Scientist: The surface this minibinder covers on Dethiobacter flagellar FliJ runs along two helices and the loop between them.

The target is MYSFPLQKVLDYRKNREDEEQRRLSQAAREAEDARAALVSLRDDLFKLQEDVLLCQSGQIDVQRALLTCDYTVLLAGRIKEGEQTAARSEDRLREQLLLTEKSWQERKVMDTLREKGEARFLYRLNQAEQRENDEMARFICQQRKRQD

The starting binder is MSEEELKEVLEELRELLKEAHPLLKKLRKLLRDEDADSDEIFETAIEFAAAFYEWIEVVEEAKEELE

Predicted complex (target, then binder):
């Protein structure tokens, strides 16, 4: 059985790769959620402006008009903040993609070293078996000559 | 409130809406544009709100006089 001398390093890199992949999934969800929230805010403000048009064409309701005006300002501010949040989330996602790729490469180096070490071990084992078989064949051949 | 005063208030309300309407139209156009600058959306919304607040003030003053 092949025992890889750097197995603890490989195990560490596999665990780190798994952690970076989980962080990547979280960063992707956060960026997606931030973009979805921004789209929703823009839609809400668009629909709110329809209410203003209806107020202008119908009965005057000053309290509703004041609430609509206040909410317009609030939503516009939230859209501005939402854009900043989306930008930060996209930056974090981009950074996490690089970190995740690096962790995969570092683990892959260790996997390659393990594979090559295992191949050399199996080759040496096969060579030892071949020498043992050759000696047995010589022994058997020598026994037949003596009996003949 | 006299008939002449009411007519003046209604004309003032109409003129304030004329100021607000282009801003509303611009804001709705910006909200449908995926590339629109969020700072421009915010500034347009503030300008619209300011014009609409003036309209509301005139309506409230007129209501108080009609008690």
């Amino acid at each position: 059985m092949y025992s890889f001398p750097l197995q603890k390093v490989l195990d560490y890199r596999k665990n780190r790769e798994d952690e970076e992949q989980r962080r990547l999934s979280q960063a992707a969800r956060e960026a997606e959620d931030a973009r979805a929230a921004l789209v929703s805010l823009r839609d809400d403000l668009f629909k709110l402006q329809e209410d203003v048009l209806l107020c202008q064409s119908g009965q005057i309701d000053v309290q509703r008009a004041l609430l609509t005006c206040d909410y317009t300002v609030l939503l516009a501010g939230r859209i501005k903040e939402g854009e900043q949040t989306a930008a930060r989330s996209e930056d974090r996602l981009r950074e996490q993609l690089l970190l995740t790729e690096k962790s995969w490469q570092e683990r892959k180096v260790m996997d390659t070293l393990r594979e090559k070490g295992e191949a050399r071990f199996l080759y040496r084992l096969n060579q030892a078996e071949q020498r043992e078989n050759d000696e047995m064949a010589r022994f058997i051949c020598q026994q037949r000559k003596r009996q003949d | 409130m006299s008939e002449e005063e009411l007519k003046e208030v209604l004309e003032e309300l109409r003129e304030l809406l004329k100021e607000a309407h282009p801003l509303l139209k611009k804001l709705r156009k910006l909200l449908r544009d995926e590339d629109a600058d969020s700072d421009e959306i915010f500034e347009t919304a503030i300008e619209f709100a300011a014009a609409f607040y003036e309209w509301i003030e005139v309506v409230e003053e007129a209501k108080e006089e009609l008690e």

What does that surface offer?

Colleague: A nonpolar strip including Leu45, Phe46, Val52, Ile60, Leu66, Cys69 and Ala76, alongside polar Arg42, Gln49, Gln56, Asp70 and Lys80. The binder lays two helices against it. All structures and binding effects here are computed, not measured.

Scientist: Estimate whether the binder mutations D39Q+E60Y improve, impair or maintain binding.

Colleague: They likely impair it. Binder Asp39 forms a salt bridge with target Lys80, and binder Glu60 rests against target Val62. Glutamine gives up that charge pairing, but the mutant cannot be placed reliably, so the cause is uncertain. The starting design remains our template.

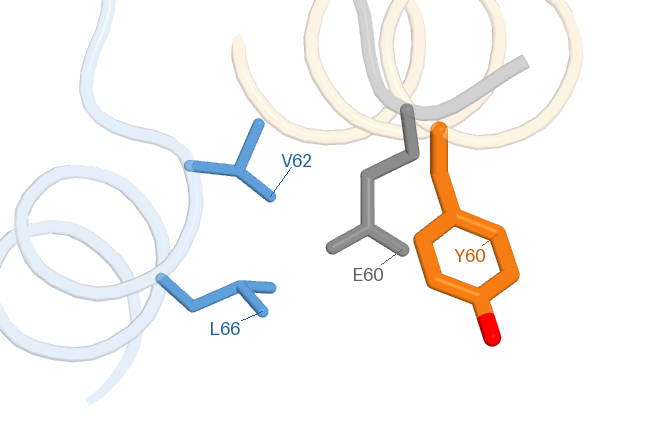
E60Y near target Val62 and Leu66, with the old side chain gray, the new one orange and target residues blue. Throughout, dashed lines are the polar contacts of just the one model drawn; the discussion ignores those that don't recur across predictions.

Scientist: Rate L24I+S38A: helps, hurts or neutral?

Colleague: Neutral, as predicted, so the template stays. Binder Ile24 keeps leucine's contact with target Leu53 but loses Gln49. Binder Ala38 touches target Glu83 as serine does, and binder Phe48 picks up target Thr72.

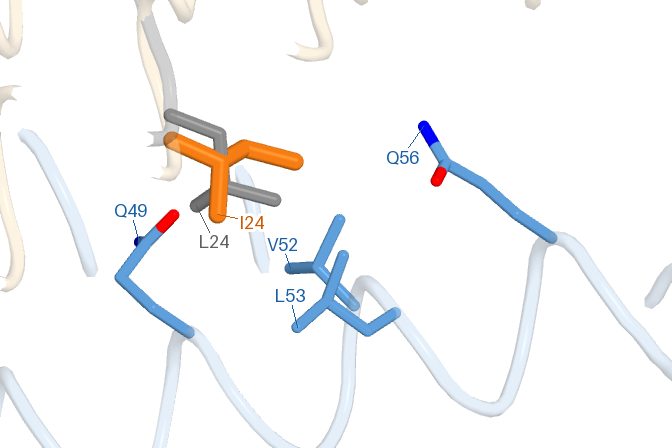
L24I beside target Gln49, Val52, Leu53 and Gln56.

Scientist: After L24W+Y53R, does the binder attach better?

Colleague: Yes, it is predicted to, and this becomes the template. The binder's larger Trp24 hydrogen-bonds to the backbone of target Gln49 and lies against Val52 and Leu53. Binder Arg53 replaces tyrosine's hydrogen bond to target Asp70 with a salt bridge, keeping Leu66 but losing Cys69. Either mutation could supply the gain.

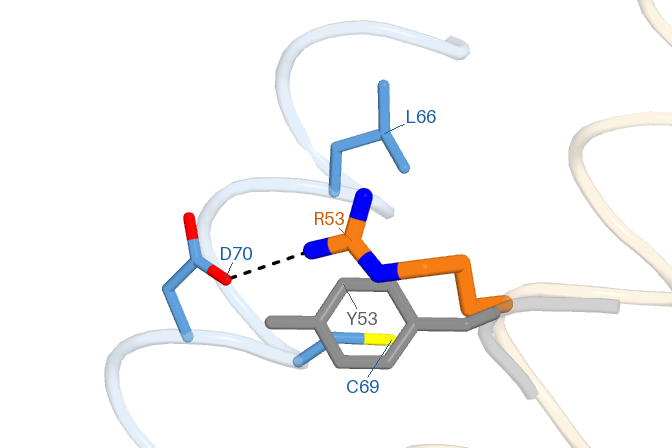
Y53R beside target Leu66, Cys69 and Asp70.

Scientist: What is your estimate for L17Q+R32L+I41W?

Colleague: It likely impairs binding severely. In the template, Leu17 and Ile41 only graze target Gln56 and Arg42 respectively, while binder Arg32 leans on target Phe46. Tryptophan may crowd the interface, but there is no dependable bound arrangement to confirm that.

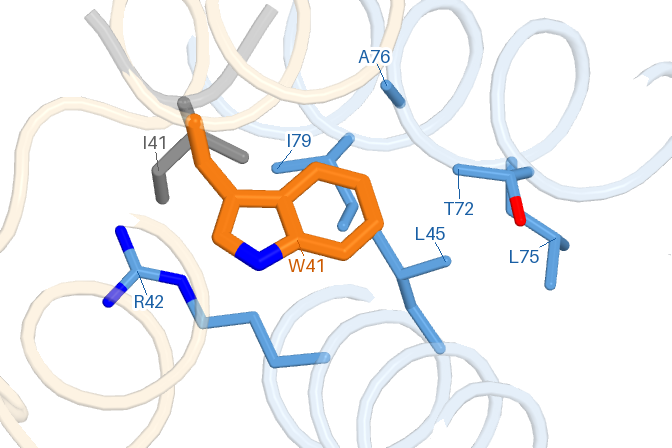
I41W laid onto the template's pose, near target Arg42, Leu45, Ala76 and Ile79.

Scientist: Does S38G+A45I+F52Y help, hurt or neither?

Colleague: It hurts predicted binding badly, leaving the mutant's position unclear. The template's Ser38 touches target Glu83, its Ala45 brushes target Thr72, Val73 and Ala76, and its Phe52 meets target Val52 and Cys69. Glycine could loosen the helix, isoleucine could lack room, and tyrosine could bury an unpaired hydroxyl.

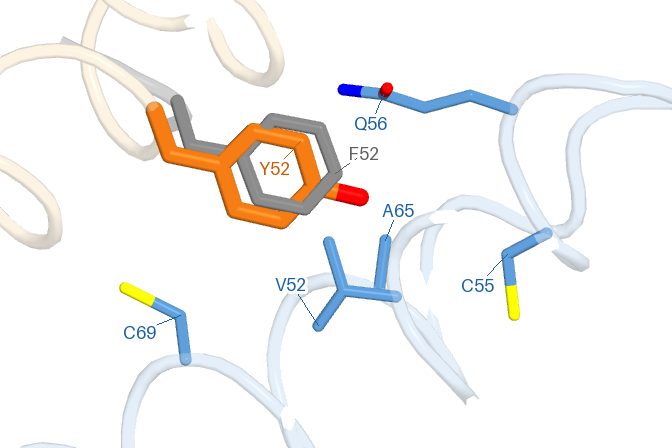
F52Y among target Val52, Cys55, Gln56, Ala65 and Cys69.

Scientist: Could you say whether L27F+E34S+E60F attaches better?

Colleague: No, it is expected to attach less well. Binder Phe27 adds target Leu45 and Thr72 to its Gln49 contact, the backbone of binder loop residue Ser34 hydrogen-bonds to target Arg42, and binder Phe60 stays on target Val62. Losses elsewhere may outweigh this: binder Trp24 drops its hydrogen bond, and binder Ile56 and Val59 leave target Val62 and Ile60 respectively.

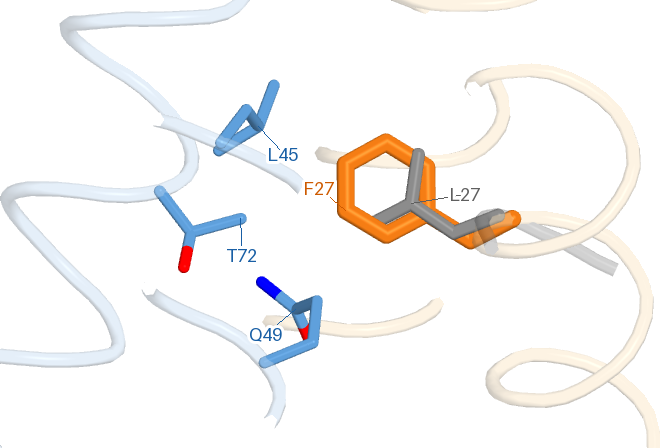
L27F beside target Leu45, Gln49 and Thr72.

Scientist: Would D39E+F48K+W55F improve, impair or maintain binding?

Colleague: Likely impair. Binder Glu39 preserves the salt bridge to target Lys80. However, binder Lys48 trades packing against target Val52 for a hydrogen bond to Gln49, and the binder's smaller Phe55 no longer reaches target Ile60. Reduced nonpolar coverage is a plausible cause.

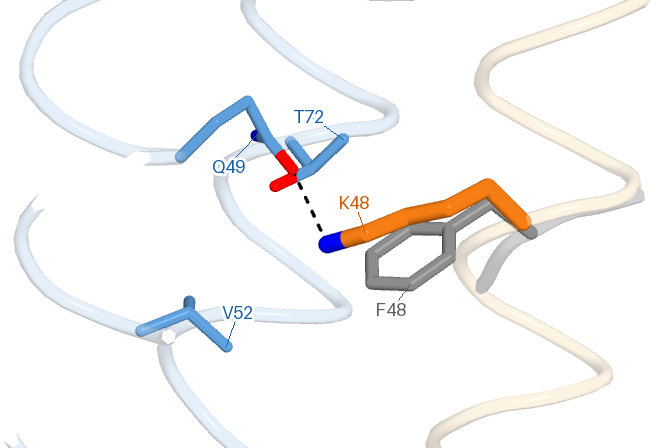
F48K beside target Gln49, Val52 and Thr72.

Scientist: How do you rate F42L+E57L?

Colleague: It helps in the prediction, and both mutations join the template. Binder Leu42 keeps target Ala76 while giving up phenylalanine's contacts with Gly77 and Lys80. Binder position 57 has no lasting target contact before or after. Binder Ser38 now meets target Lys80, and binder Ala49 and Arg53 meet target Cys69, so the second helix may settle better.

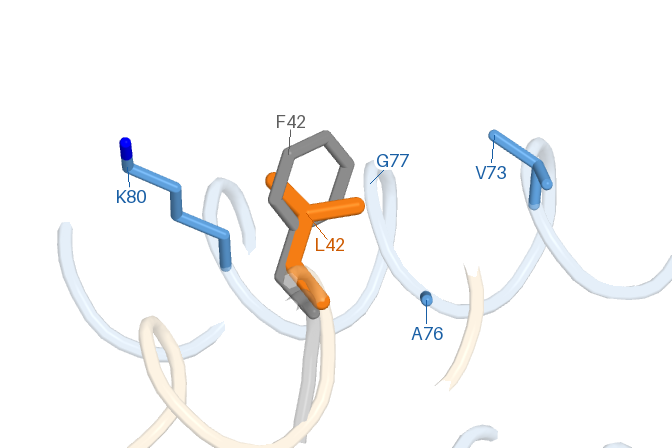
F42L beside target Val73, Ala76, Gly77 and Lys80.

Scientist: Is attachment better after L31M+L42S?

Colleague: No, it is computed to be far weaker. Binder Met31 keeps target Leu45 and Phe46 but exchanges Arg42 for Gln49. Binder Ser42 hydrogen-bonds to the backbone of target Ala76, yet offers less nonpolar surface. Binder Trp24 also loses target Gln49, and binder Arg28 loses target Phe46, suggesting a poorer fit for the first helix.

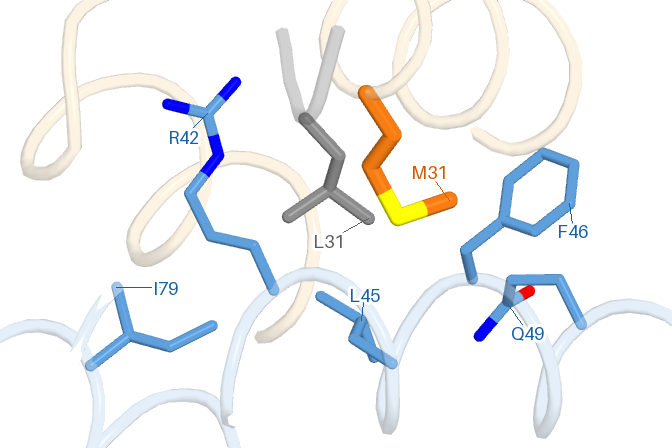
L31M among target Arg42, Leu45, Phe46, Gln49 and Ile79.

Scientist: Estimate the effect of L31P+L42Y.

Colleague: It likely impairs binding greatly. Binder Pro31 still touches target Arg42, Leu45 and Phe46, and binder Tyr42 extends from target Ala76 to Gly77 and Lys80. Proline may distort the first helix's end, which would fit binder Asp33 losing its backbone hydrogen bond to target Arg42.

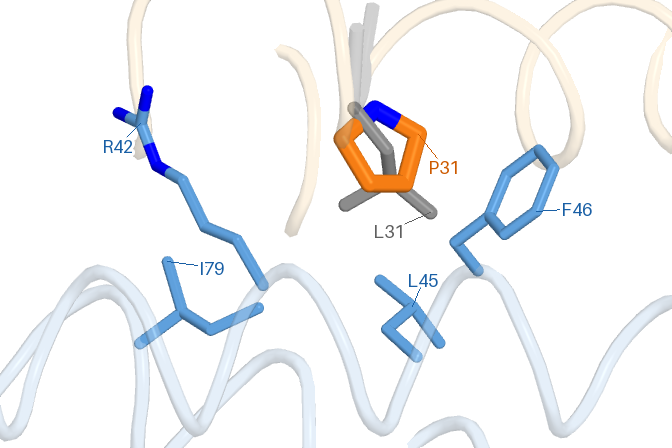
L31P among target Arg42, Leu45, Phe46 and Ile79.

Scientist: Rate I41V+I56D.

Colleague: It hurts heavily, by prediction, and no trustworthy complex emerges. Valine trims a side chain that only skims the target. Binder Ile56, though, lies against target Val62, Ala65 and Leu66, where burying aspartate's charge is probably costly.

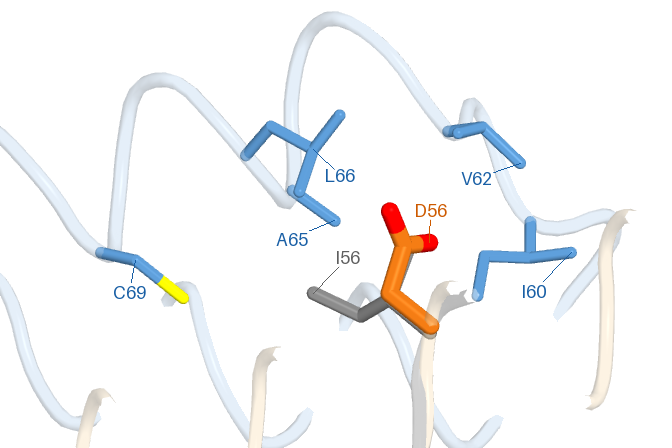
I56D laid onto the template's pose, near target Val62, Ala65 and Leu66.

Scientist: Does L31D+F48M make it attach better?

Colleague: No, modelled attachment is much poorer, and the new contacts are uncertain. Aspartate puts charge where binder Leu31 covers target Leu45 and Phe46, and nearby target Arg42 may not compensate. Methionine removes the binder ring resting on target Val52.

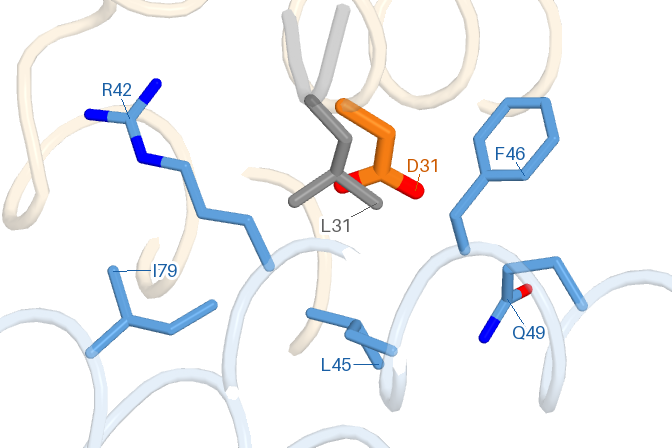
L31D laid onto the template's pose, near target Arg42, Leu45 and Phe46.

Scientist: Should S38Y+F52V improve, impair or maintain binding?

Colleague: It likely impairs it sharply. Tyrosine may be too large where binder Ser38 meets target Lys80 and Glu83, and valine too short to replace binder Phe52 against target Val52, Gln56 and Cys69. Without a reliable placement, both remain inferences.

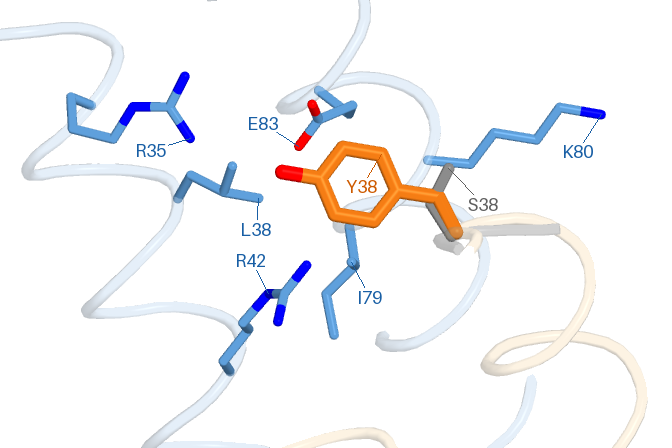
S38Y laid onto the template's pose, near target Arg42, Ile79, Lys80 and Glu83.

Scientist: R32H+A45P+F52I: helps, hurts or neutral?

Colleague: It is predicted to hurt greatly, with no convincing bound structure. Proline could kink the binder's second helix, isoleucine removes the ring facing target Val52 and Cys69, and histidine may not reproduce arginine's contact with target Phe46. Their effects cannot be separated.

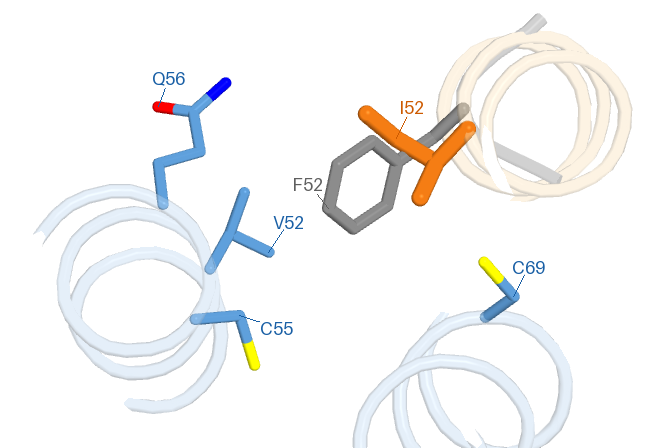
F52I laid onto the template's pose, near target Val52, Cys55, Gln56 and Cys69.

Scientist: Could you say whether H21N+R28L+I56A attaches better?

Colleague: Yes, it is expected to, and it becomes the template. Binder Asn21 hydrogen-bonds to target Gln56, where histidine has no stable contact. Binder Leu28 retains arginine's contacts with target Phe46 and Gln49. Binder Ala56 keeps target Leu66 but loses Val62 and Ala65, without the charge aspartate brings. Meanwhile binder Trp24 gains target Leu48 while losing Leu53 and its hydrogen bond, so that bond appears dispensable.

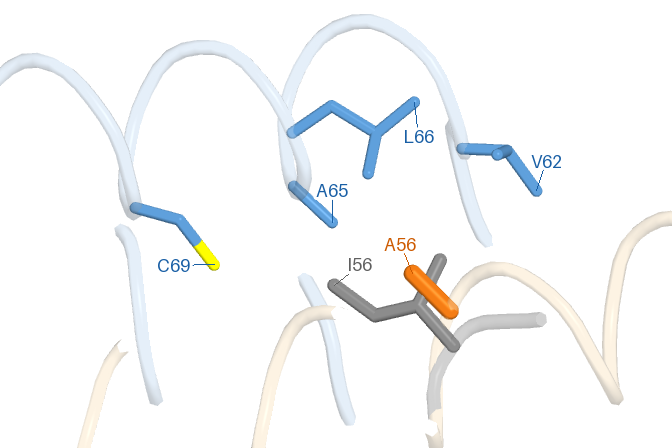
I56A beside target Val62, Ala65, Leu66 and Cys69.

Scientist: What do you estimate for I41Y+W55L?

Colleague: It likely impairs binding severely, and the mutant's placement is unresolved. Leucine may fall short where binder Trp55 spans target Gln56 and Ile60. Tyrosine may crowd the spot where binder Ile41 lightly touches target Arg42 and Ala76.

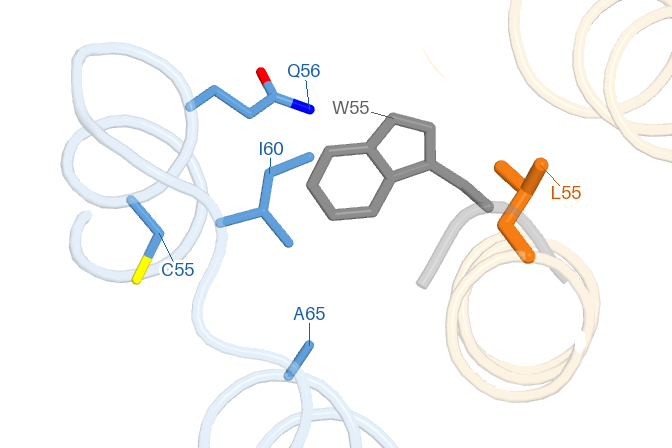
W55L beside target Cys55, Gln56, Ile60 and Ala65.

Scientist: Which design comes out best overall?

Colleague: The one carrying H21N+L24W+R28L+F42L+Y53R+I56A+E57L. It is predicted to bind far better than the start, with a confidently modelled interface.

Its sequence is MSEEELKEVLEELRELLKEANPLWKKLLKLLRDEDADSDEILETAIEFAAAFREWALVVEEAKEELE

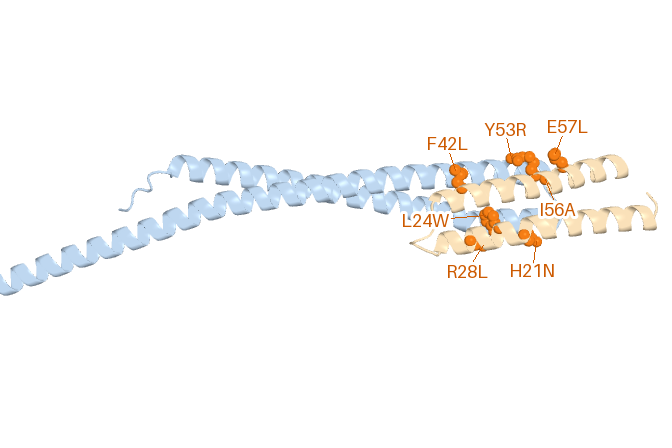
The whole final complex, with the target pale blue, the binder pale orange and side chains that differ from the start as orange spheres.

Scientist: What does this target want from a binder?

Colleague: The predictions favor nonpolar coverage with polar partners alongside, although mutations arrive in groups and individual roles are inferred. On the binder's first helix, that means bulky Trp24 against target Leu48 and Val52, and leucines at 28 and 31 around target Phe46. On the second, it means aromatic Phe48, Phe52 and Trp55 over target Val52, Cys69 and Ile60 respectively, with the binder's modest Leu42 and Ala56 against target Ala76 and Leu66. Binder Asn21, Asp39 and Arg53 supply an amide for target Gln56, a negative charge for Lys80 and a positive one for Asp70.

The predictions disfavor aspartate at binder positions 31 and 56, proline within the helices, large rings at 38 and 41, and replacing the aromatics at 48, 52 and 55.